Student: The target is a nucleotidyltransferase from Actinomycetes: MILGVWSRSVAPSGDPDPMGGELTDRLVDEHTILQVVVGSRAFGLAGPGSDTDRRGVYALPAAAFWPLTKPAPHHEGPLPEQFRWEVERVCVLGLAANPNVLEVLHSPLVESCTPLGGELRDLTPAFLSRRVADTYLRYATAQFAKAQRGVERDGTPVWRHVTHLIRLLAAGGHLVRTGELVLDVGPDRDRLLALKAGALPWPEVVAWRNRLTDRLTADLERSPLPEHPDTDRVERWLVSVRRRSVGGPA

The starting design is a 68-residue minibinder: GISVKEFVELLAEGEEPLTYEEFVLLLFDMFEEYGTDGEISYNEDDDSEEFYNRLHDLFDRYERLRRR

Structure prediction before any mutation:
């Protein structure tokens, strides 16, 4: 687990570990404001035996951040494939146009949502900007690099990675063109499933990637998205969330 | 070997700025040849959000170092 490596490298010093994951999980559960399903189920690409990828947001009270040792900005588990960010980290990543955070905030497969979670989802247009073109292209570039290495080394890529990069480019292209982030792949479903099964020749896949990249780039100048996210609106909201967590009127 | 931090510093000293694609390709070459130092975990099956967020953070660090 990648998170475990990072946490051990920068874990708070001086504090003993809490009693097992149960107590830490309980604290995060108590403060979870949004949990959704993402991945193949949200994209319309699920088949028999598909995982359920759960992502969520929790909002710790302001007092949790006052001591010298800061709480972790994210939490894994306790369910398989479950991951949650602390709300400040979501705001930072969302303002950076991180595709994973943006897609979590736009998922139609909502498992739980508090009133604060509802406020966060209503805030999502403030995160969207033309910056998404850069971040969606970067994610797809990294996935393509891994796929191309697999083809060069083994004669075949990991088809899951290829499917993800094509989906990212298609979703990013739609977002740039229309201003709307839609997770369900719609009419591309059958072709993406064929891709996932390795049924498309590699040159055809490369051509598909290149066409999507070119169109996204060409559509950017005409995009309805603003040039920058509304950072002030997001920050005012986060400050409001922290102020409300201190309790009644001070 | 070389740490990921040292490698990013070395890349930032180059005369030509790297695109993100060039940067990622060089990082993957480094990971495959020398391994990682615990700052990032790499394997062929890793497609986690944290891995890609870490790549973005490393590139942002690269860009900051070049501005000096």
């Amino acid at each position: 687990m990648i998170l475990g490596v990072w946490s051990r490298s920068v874990a708070p010093s001086g504090d003993p570990d809490p009693m097992g994951g149960e107590l830490t999980d309980r604290l995060v559960d108590e403060h979870t404001i949004l949990q959704v399903v993402v991945g193949s189920r949200a994209f319309g690409l699920a088949g028999p035996g598909s995982d359920t990828d759960r992502r969520g947001v929790y909002a710790l009270p302001a007092a949790a951040f006052w001591p010298l040792t800061k709480p972790a900005p994210h939490h894994e588990g306790p369910l398989p494939e479950q991951f949650r960010w602390e709300v400040e980290r979501v705001c930072v990543l969302g303002l950076a146009a991180n595709p994973n955070v943006l897609e979590v905030l736009h998922s139609p497969l909502v498992e739980s949502c508090t009133p604060l979670g509802g406020e966060l989802r209503d805030l999502t247009p403030a995160f969207l900007s033309r910056r998404v073109a850069d971040t969606y292209l970067r994610y797809a570039t990294a996935q393509f690099a891994k796929a191309q290495r697999g083809v060069e080394r083994d004669g075949t890529p990991v088809w899951r990675h290829v499917t993800h990069l094509i989906r990212l480019l298609a979703a990013g292209g739609h977002l740039v063109r229309t201003g709307e982030l839609v997770l369900d792949v719609g009419p591309d479903r059958d072709r993406l499933l064929a891709l996932k099964a390795g049924a498309l020749p590699w040159p055809e896949v490369v051509a598909w990637r290149n066409r999507l990249t070119d169109r996204l780039t060409a559509d950017l100048e005409r995009s309805p998205l603003p040039e920058h996210p509304d950072t002030d609106r997001v920050e005012r909201w986060l400050v409001s969330v922290r102020r409300r967590s201190v309790g009644g009127p001070a | 070997g070389i740490s990921v931090k040292e490698f990013v510093e070395l890349l930032a000293e180059g005369e030509e700025p790297l695109t993100y694609e060039e940067f990622v390709l060089l990082l993957f070459d480094m990971f495959e040849e020398y391994g990682t130092d615990g700052e990032i975990s790499y394997n062929e099956d890793d497609d986690s959000e944290e891995f890609y967020n870490r790549l973005h953070d490393l590139f942002d660090r690269y860009e900051r170092l070049r501005r000096r």

Tutor: All structures and outcomes here come from comparing computed predictions, and none is measured.

Student: What does mutating the binder's phenylalanine 28 to tyrosine do?

Tutor: Predicted affinity rises, and this candidate becomes the working design. The starting binder has no reliable placement on the target. Now Tyr28, in helix 2, hydrogen-bonds to the backbone of target Ala142 and rests against Ala145, Lys146 and Arg149. The added hydroxyl plausibly anchors the ring.

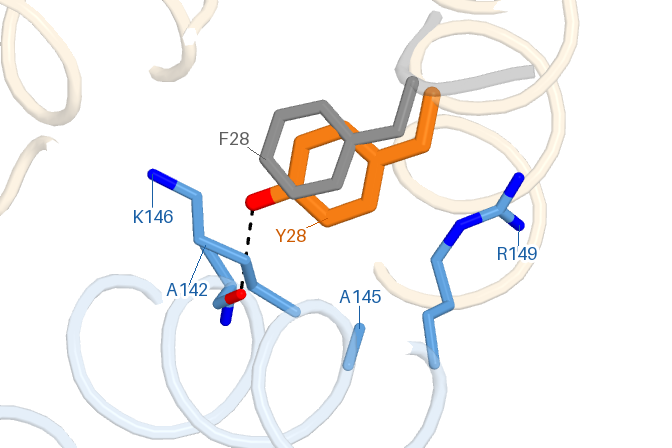
Phenylalanine 28 to tyrosine, with the old side chain gray, the new one orange, and target Ala142, Ala145, Lys146 and Arg149 blue. Each close-up shows one of several predicted models, with close polar atoms joined by dashes; the text goes by what most predictions agree on, which may be fewer bonds.

Student: And glutamate 49 to lysine, in helix 3?

Tutor: It ranks far worse, so the glutamate stays. Glu49 forms a salt bridge with target Arg55, lies against Asn100 and has a backbone hydrogen bond with Tyr139. With lysine, the binder cannot be confidently placed, probably because a positive charge now faces the arginine.

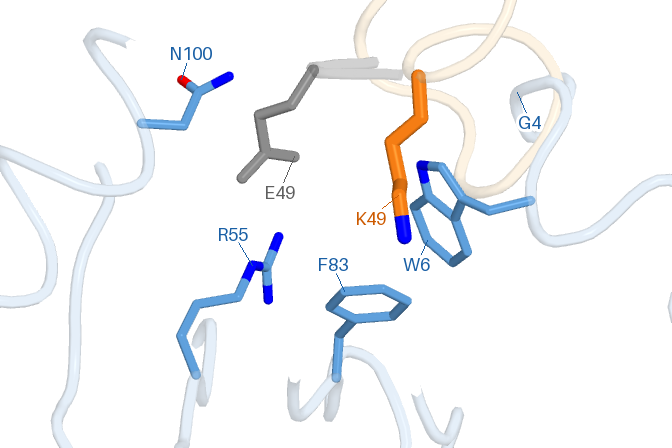
Glutamate 49 to lysine, overlaid on the earlier pose near target Arg55 and Asn100.

Student: What about asparagine 43 to lysine?

Tutor: Predicted affinity is essentially unchanged, and Asn43 remains. Either residue at this loop position makes a backbone hydrogen bond with target Lys146, which suggests the side chain matters little.

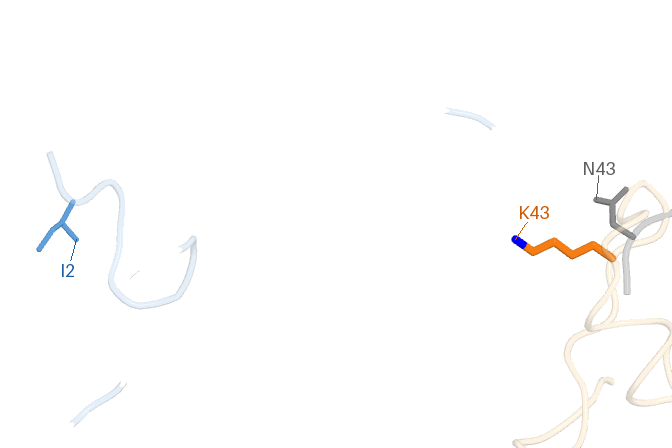
Asparagine 43 to lysine, shown with target Ile2.

Student: How does asparagine 53 to arginine fare?

Tutor: It is disfavored by the calculation and dropped. Asn53, in helix 3, hydrogen-bonds to target Asn98 and Tyr139, whereas the arginine candidate has no dependable pose. A long, charged side chain may fit this spot poorly.

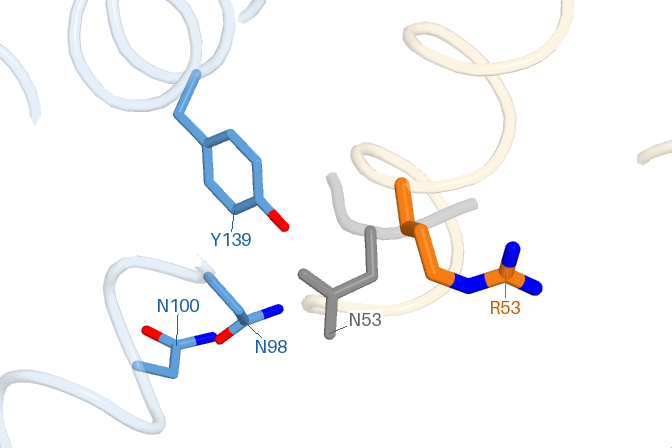
Asparagine 53 to arginine, beside target Asn98, Asn100 and Tyr139.

Student: And glutamate 44 to proline, in the loop?

Tutor: That ranks better and joins the working design. Glu44 has a salt bridge with target Arg153, but also sits near the target's negative Asp154. Proline only grazes target Lys146 and Arg153. Relieving the repulsion, and perhaps stiffening the loop, seems to outweigh the lost bridge.

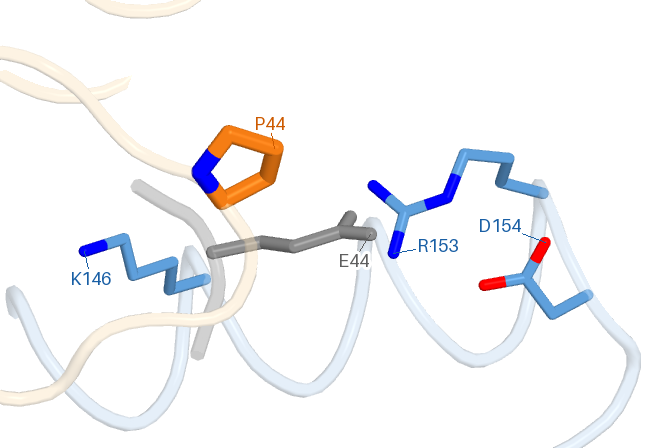
Glutamate 44 to proline, with target Lys146, Arg153 and Asp154.

Student: What happens with asparagine 53 to phenylalanine?

Tutor: It outperforms the working design in silico and is kept. Asn53's hydrogen bond to target Asn98 gives way to packing against Leu93, Ala96 and Asn98, plus a backbone hydrogen bond with Tyr139. The binder shifts, and its Glu49 loses contact with target Leu3. This partly nonpolar patch apparently suits an aromatic ring better than an amide or arginine's charge.

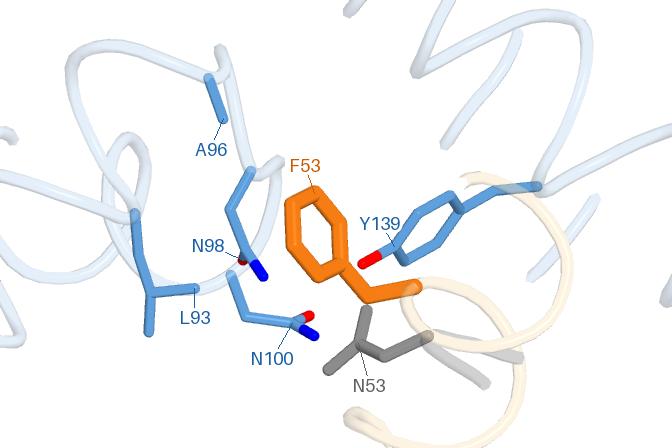
Asparagine 53 to phenylalanine, among target Leu93, Ala96, Asn98 and Tyr139.

Student: And leucine 25 to asparagine, in helix 2?

Tutor: The mutation is computed to be favorable and carries forward. Leucine just brushes target Ala145 and Arg149, while asparagine hydrogen-bonds to that arginine. A polar partner probably suits it better, though the pose also moves, which may contribute.

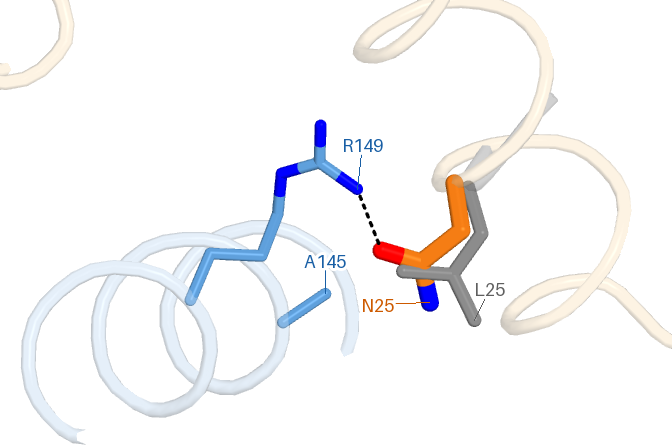
Leucine 25 to asparagine, next to target Ala145 and Arg149.

Student: What about glycine 1 to methionine together with aspartate 57 to glutamate?

Tutor: Predicted affinity rises, and both enter the working design. Neither position, at the N-terminus or in helix 3, touches the target consistently before or after. The binder repositions, and its Tyr52 loses a hydrogen bond to target Lys146. The contacts don't explain the gain, and neither mutation can be credited alone.

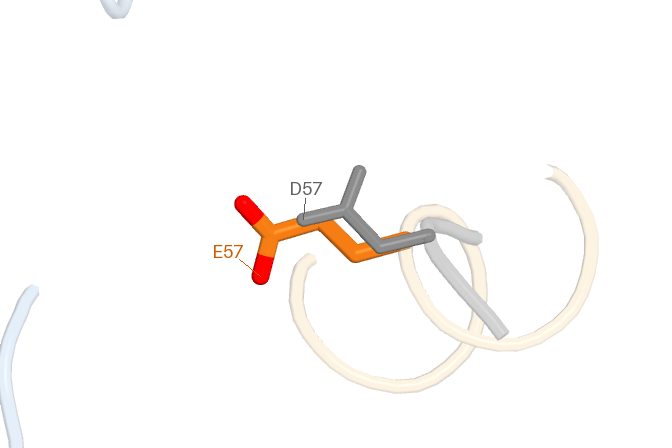
Aspartate 57 to glutamate, with no target residue near enough to draw.

Student: And asparagine 25 to aspartate?

Tutor: It ranks about level, so Asn25 stays. The hydrogen bond to target Arg149 becomes a salt bridge and a backbone hydrogen bond, and binder Phe51 gains contact with target Lys146. The cost of stripping water from a charged group may cancel the benefit.

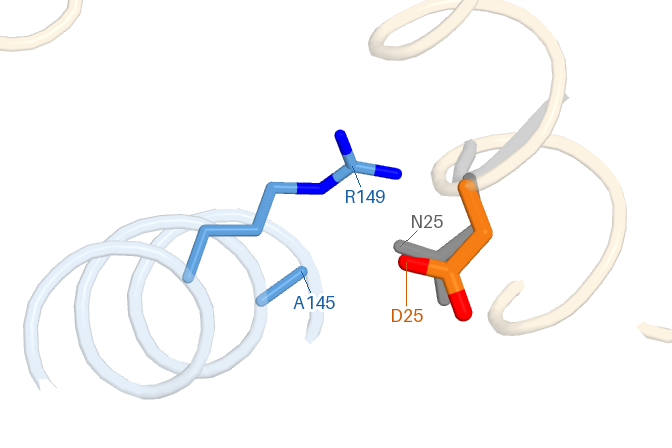
Asparagine 25 to aspartate, beside target Ala145 and Arg149.

Student: How about combining glutamate 32 to glutamine, glutamate 50 to isoleucine and glutamate 63 to tryptophan?

Tutor: That candidate is strongly disfavored by the calculation and set aside. In helix 2, Glu32's salt bridge with target Arg149 is reduced to a hydrogen bond. In helix 3, Glu63's bridge with target Arg138 disappears, and tryptophan finds no lasting contact. Ile50 reaches target Trp6, where Glu50 has no steady partner. Binder Asn25 gains a backbone hydrogen bond with target Arg149, while binder Phe53 leaves target Ala96. The lost charge pairs are likely culprits, but the mutations aren't separated.

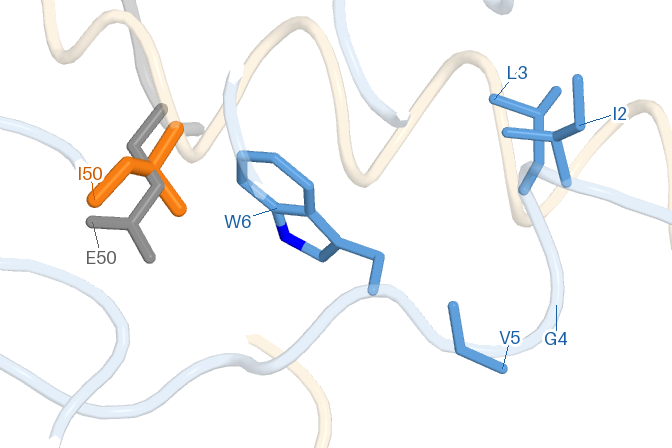
Glutamate 50 to isoleucine, alongside target Ile2 through Trp6.

Student: And aspartate 45 to glycine, leucine 55 to isoleucine and histidine 56 to phenylalanine?

Tutor: Predicted affinity falls steeply, and none is kept. In the loop, Asp45's salt bridge with target Arg153 is replaced by glancing contact with Arg160 and His161. In helix 3, position 55 loses its light touch on target Ala142. Phe56 packs against target Thr135 and Arg138 as histidine does, but lacks its hydrogen bond to Arg138. Binder Tyr52 gains packing with target Lys146. The missing polar contacts, or a floppier loop, could account for the drop.

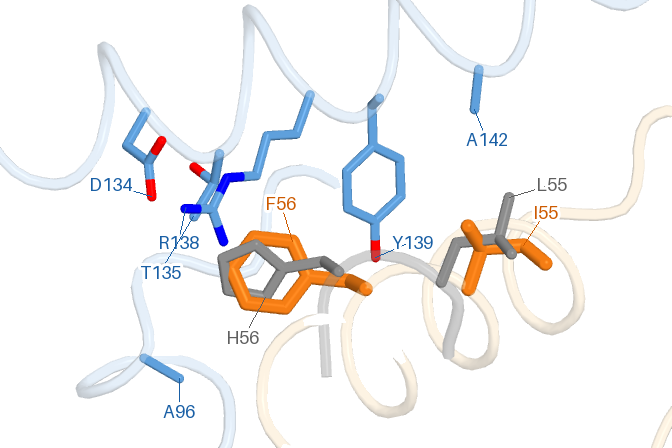
Histidine 56 to phenylalanine and leucine 55 to isoleucine, near target Thr135, Arg138 and Ala142.

Student: What about glutamate 21 to tyrosine with leucine 55 to lysine?

Tutor: The pair ranks far worse and is discarded. Glu21, in helix 2, rests on target Thr141, and binder Leu55 skims target Ala142. The candidate has no trustworthy pose, so new contacts can't be read. Extra bulk at 21 or a charge at 55 might be responsible.

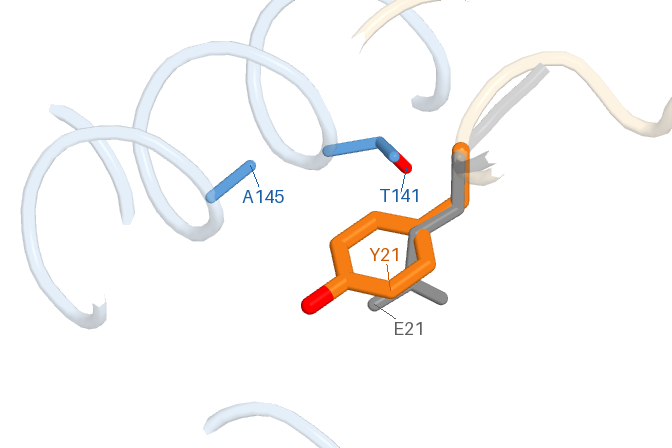
Glutamate 21 to tyrosine, overlaid on the earlier pose by target Thr141 and Ala145.

Student: And tyrosine 28 to arginine with phenylalanine 51 to isoleucine?

Tutor: This is computed to be highly unfavorable, and the working design stands. Tyr28 hydrogen-bonds to the backbone of target Ala142 and packs against Ala145, Lys146 and Arg149, while binder Phe51, in helix 3, lightly meets that lysine. With both replaced, the placement becomes uncertain. Arginine may be repelled by those positive neighbors, though the isoleucine could share the blame.

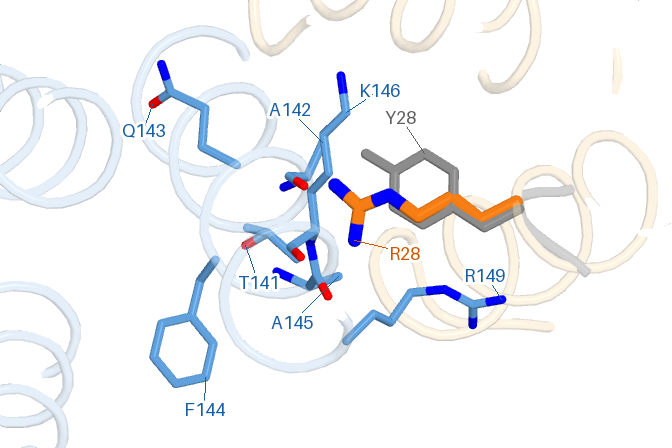
Tyrosine 28 to arginine, superimposed on the earlier pose with target Ala142, Ala145, Lys146 and Arg149.

Student: What does tyrosine 52 to isoleucine do?

Tutor: It underperforms badly in silico, so Tyr52 stays in helix 3. Both residues contact target Tyr139, Ala142 and Gln143, but with isoleucine the pose changes and binder Asp47 loses its hydrogen bond to target His164. The broad ring may seat the binder in a way a smaller, branched side chain cannot.

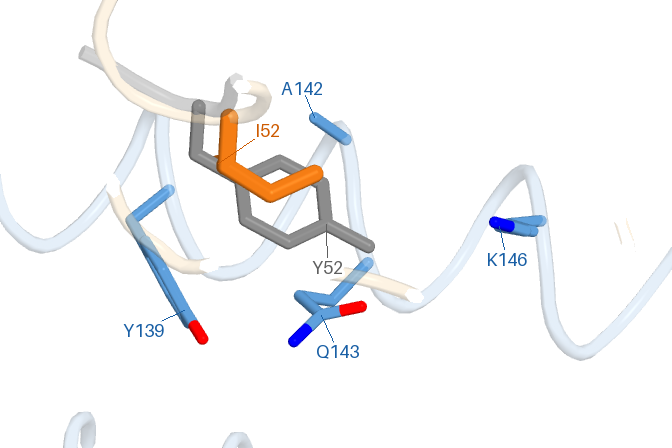
Tyrosine 52 to isoleucine, with target Tyr139, Ala142, Gln143 and Lys146.

Student: And leucine 27 to methionine, aspartate 29 to glycine and arginine 61 to glutamate?

Tutor: The candidate is favored by the calculation, and all three are adopted. Positions 27, in helix 2, and 61, in helix 3, have no stable target contact either way. Asp29 forms a salt bridge with target Arg149, which glycine scarcely reaches, and binder Asn25 loses its hydrogen bond there too. Binder Phe51 gains packing against target Lys146. These contacts don't readily explain the improvement or single out a mutation.

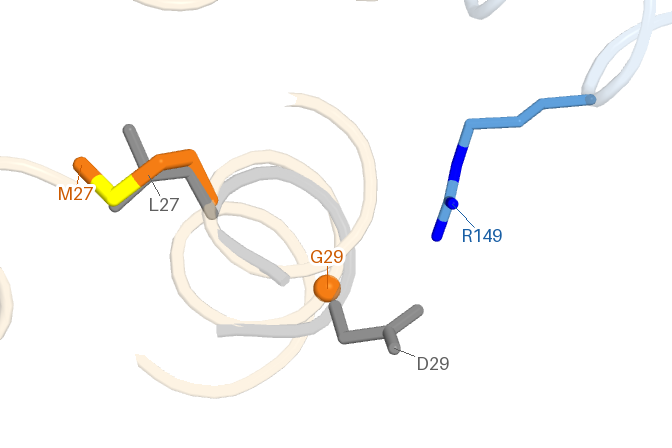
Aspartate 29 to glycine and leucine 27 to methionine, with target Arg149.

Student: Which design ranks best overall?

Tutor: That one, with predicted affinity far above the start and a confidently modelled interface: MISVKEFVELLAEGEEPLTYEEFVNLMYGMFEEYGTDGEISYNPDDDSEEFYFRLHELFDEYERLRRR

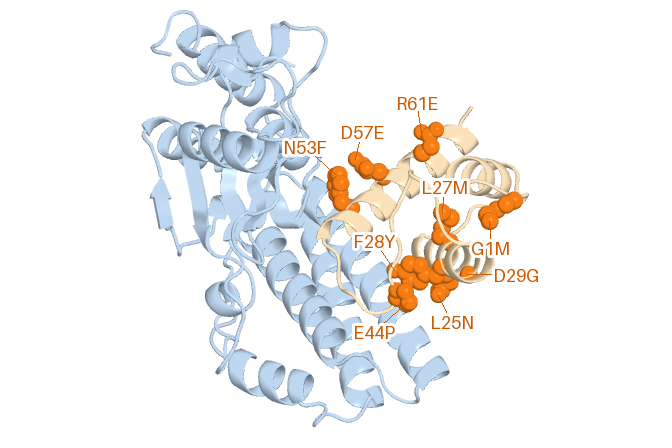
The whole final complex, with the target pale blue, the binder pale orange and side chains that differ from the start as orange spheres.

Student: So what does this target want from a binder?

Tutor: The predictions favor aromatic anchors surrounded by acidic residues. The binder's anchors are Tyr28, whose hydroxyl can reach the backbone of target Ala142; Tyr52, against target Tyr139, Ala142 and Gln143; and Phe53, on target Leu93 and Ala96.

Around them, binder Glu32, Asp45, Asp46 and Glu49 pair with target Arg149, Arg153, Lys146 and Arg55, respectively. Binder Asp60 and Glu63 bridge to target Arg138, which also hydrogen-bonds with binder His56, and binder Asp47 hydrogen-bonds to target Gln143 and His164. Of these polar residues, only Glu49 is tested alone.

The predictions disfavor lysine at binder position 49, arginine at 53 and trading the ring at 52 for isoleucine. Nor do they reward every salt bridge: aspartate adds no clear benefit at 25, and at 44, near target Asp154, proline is preferred to glutamate.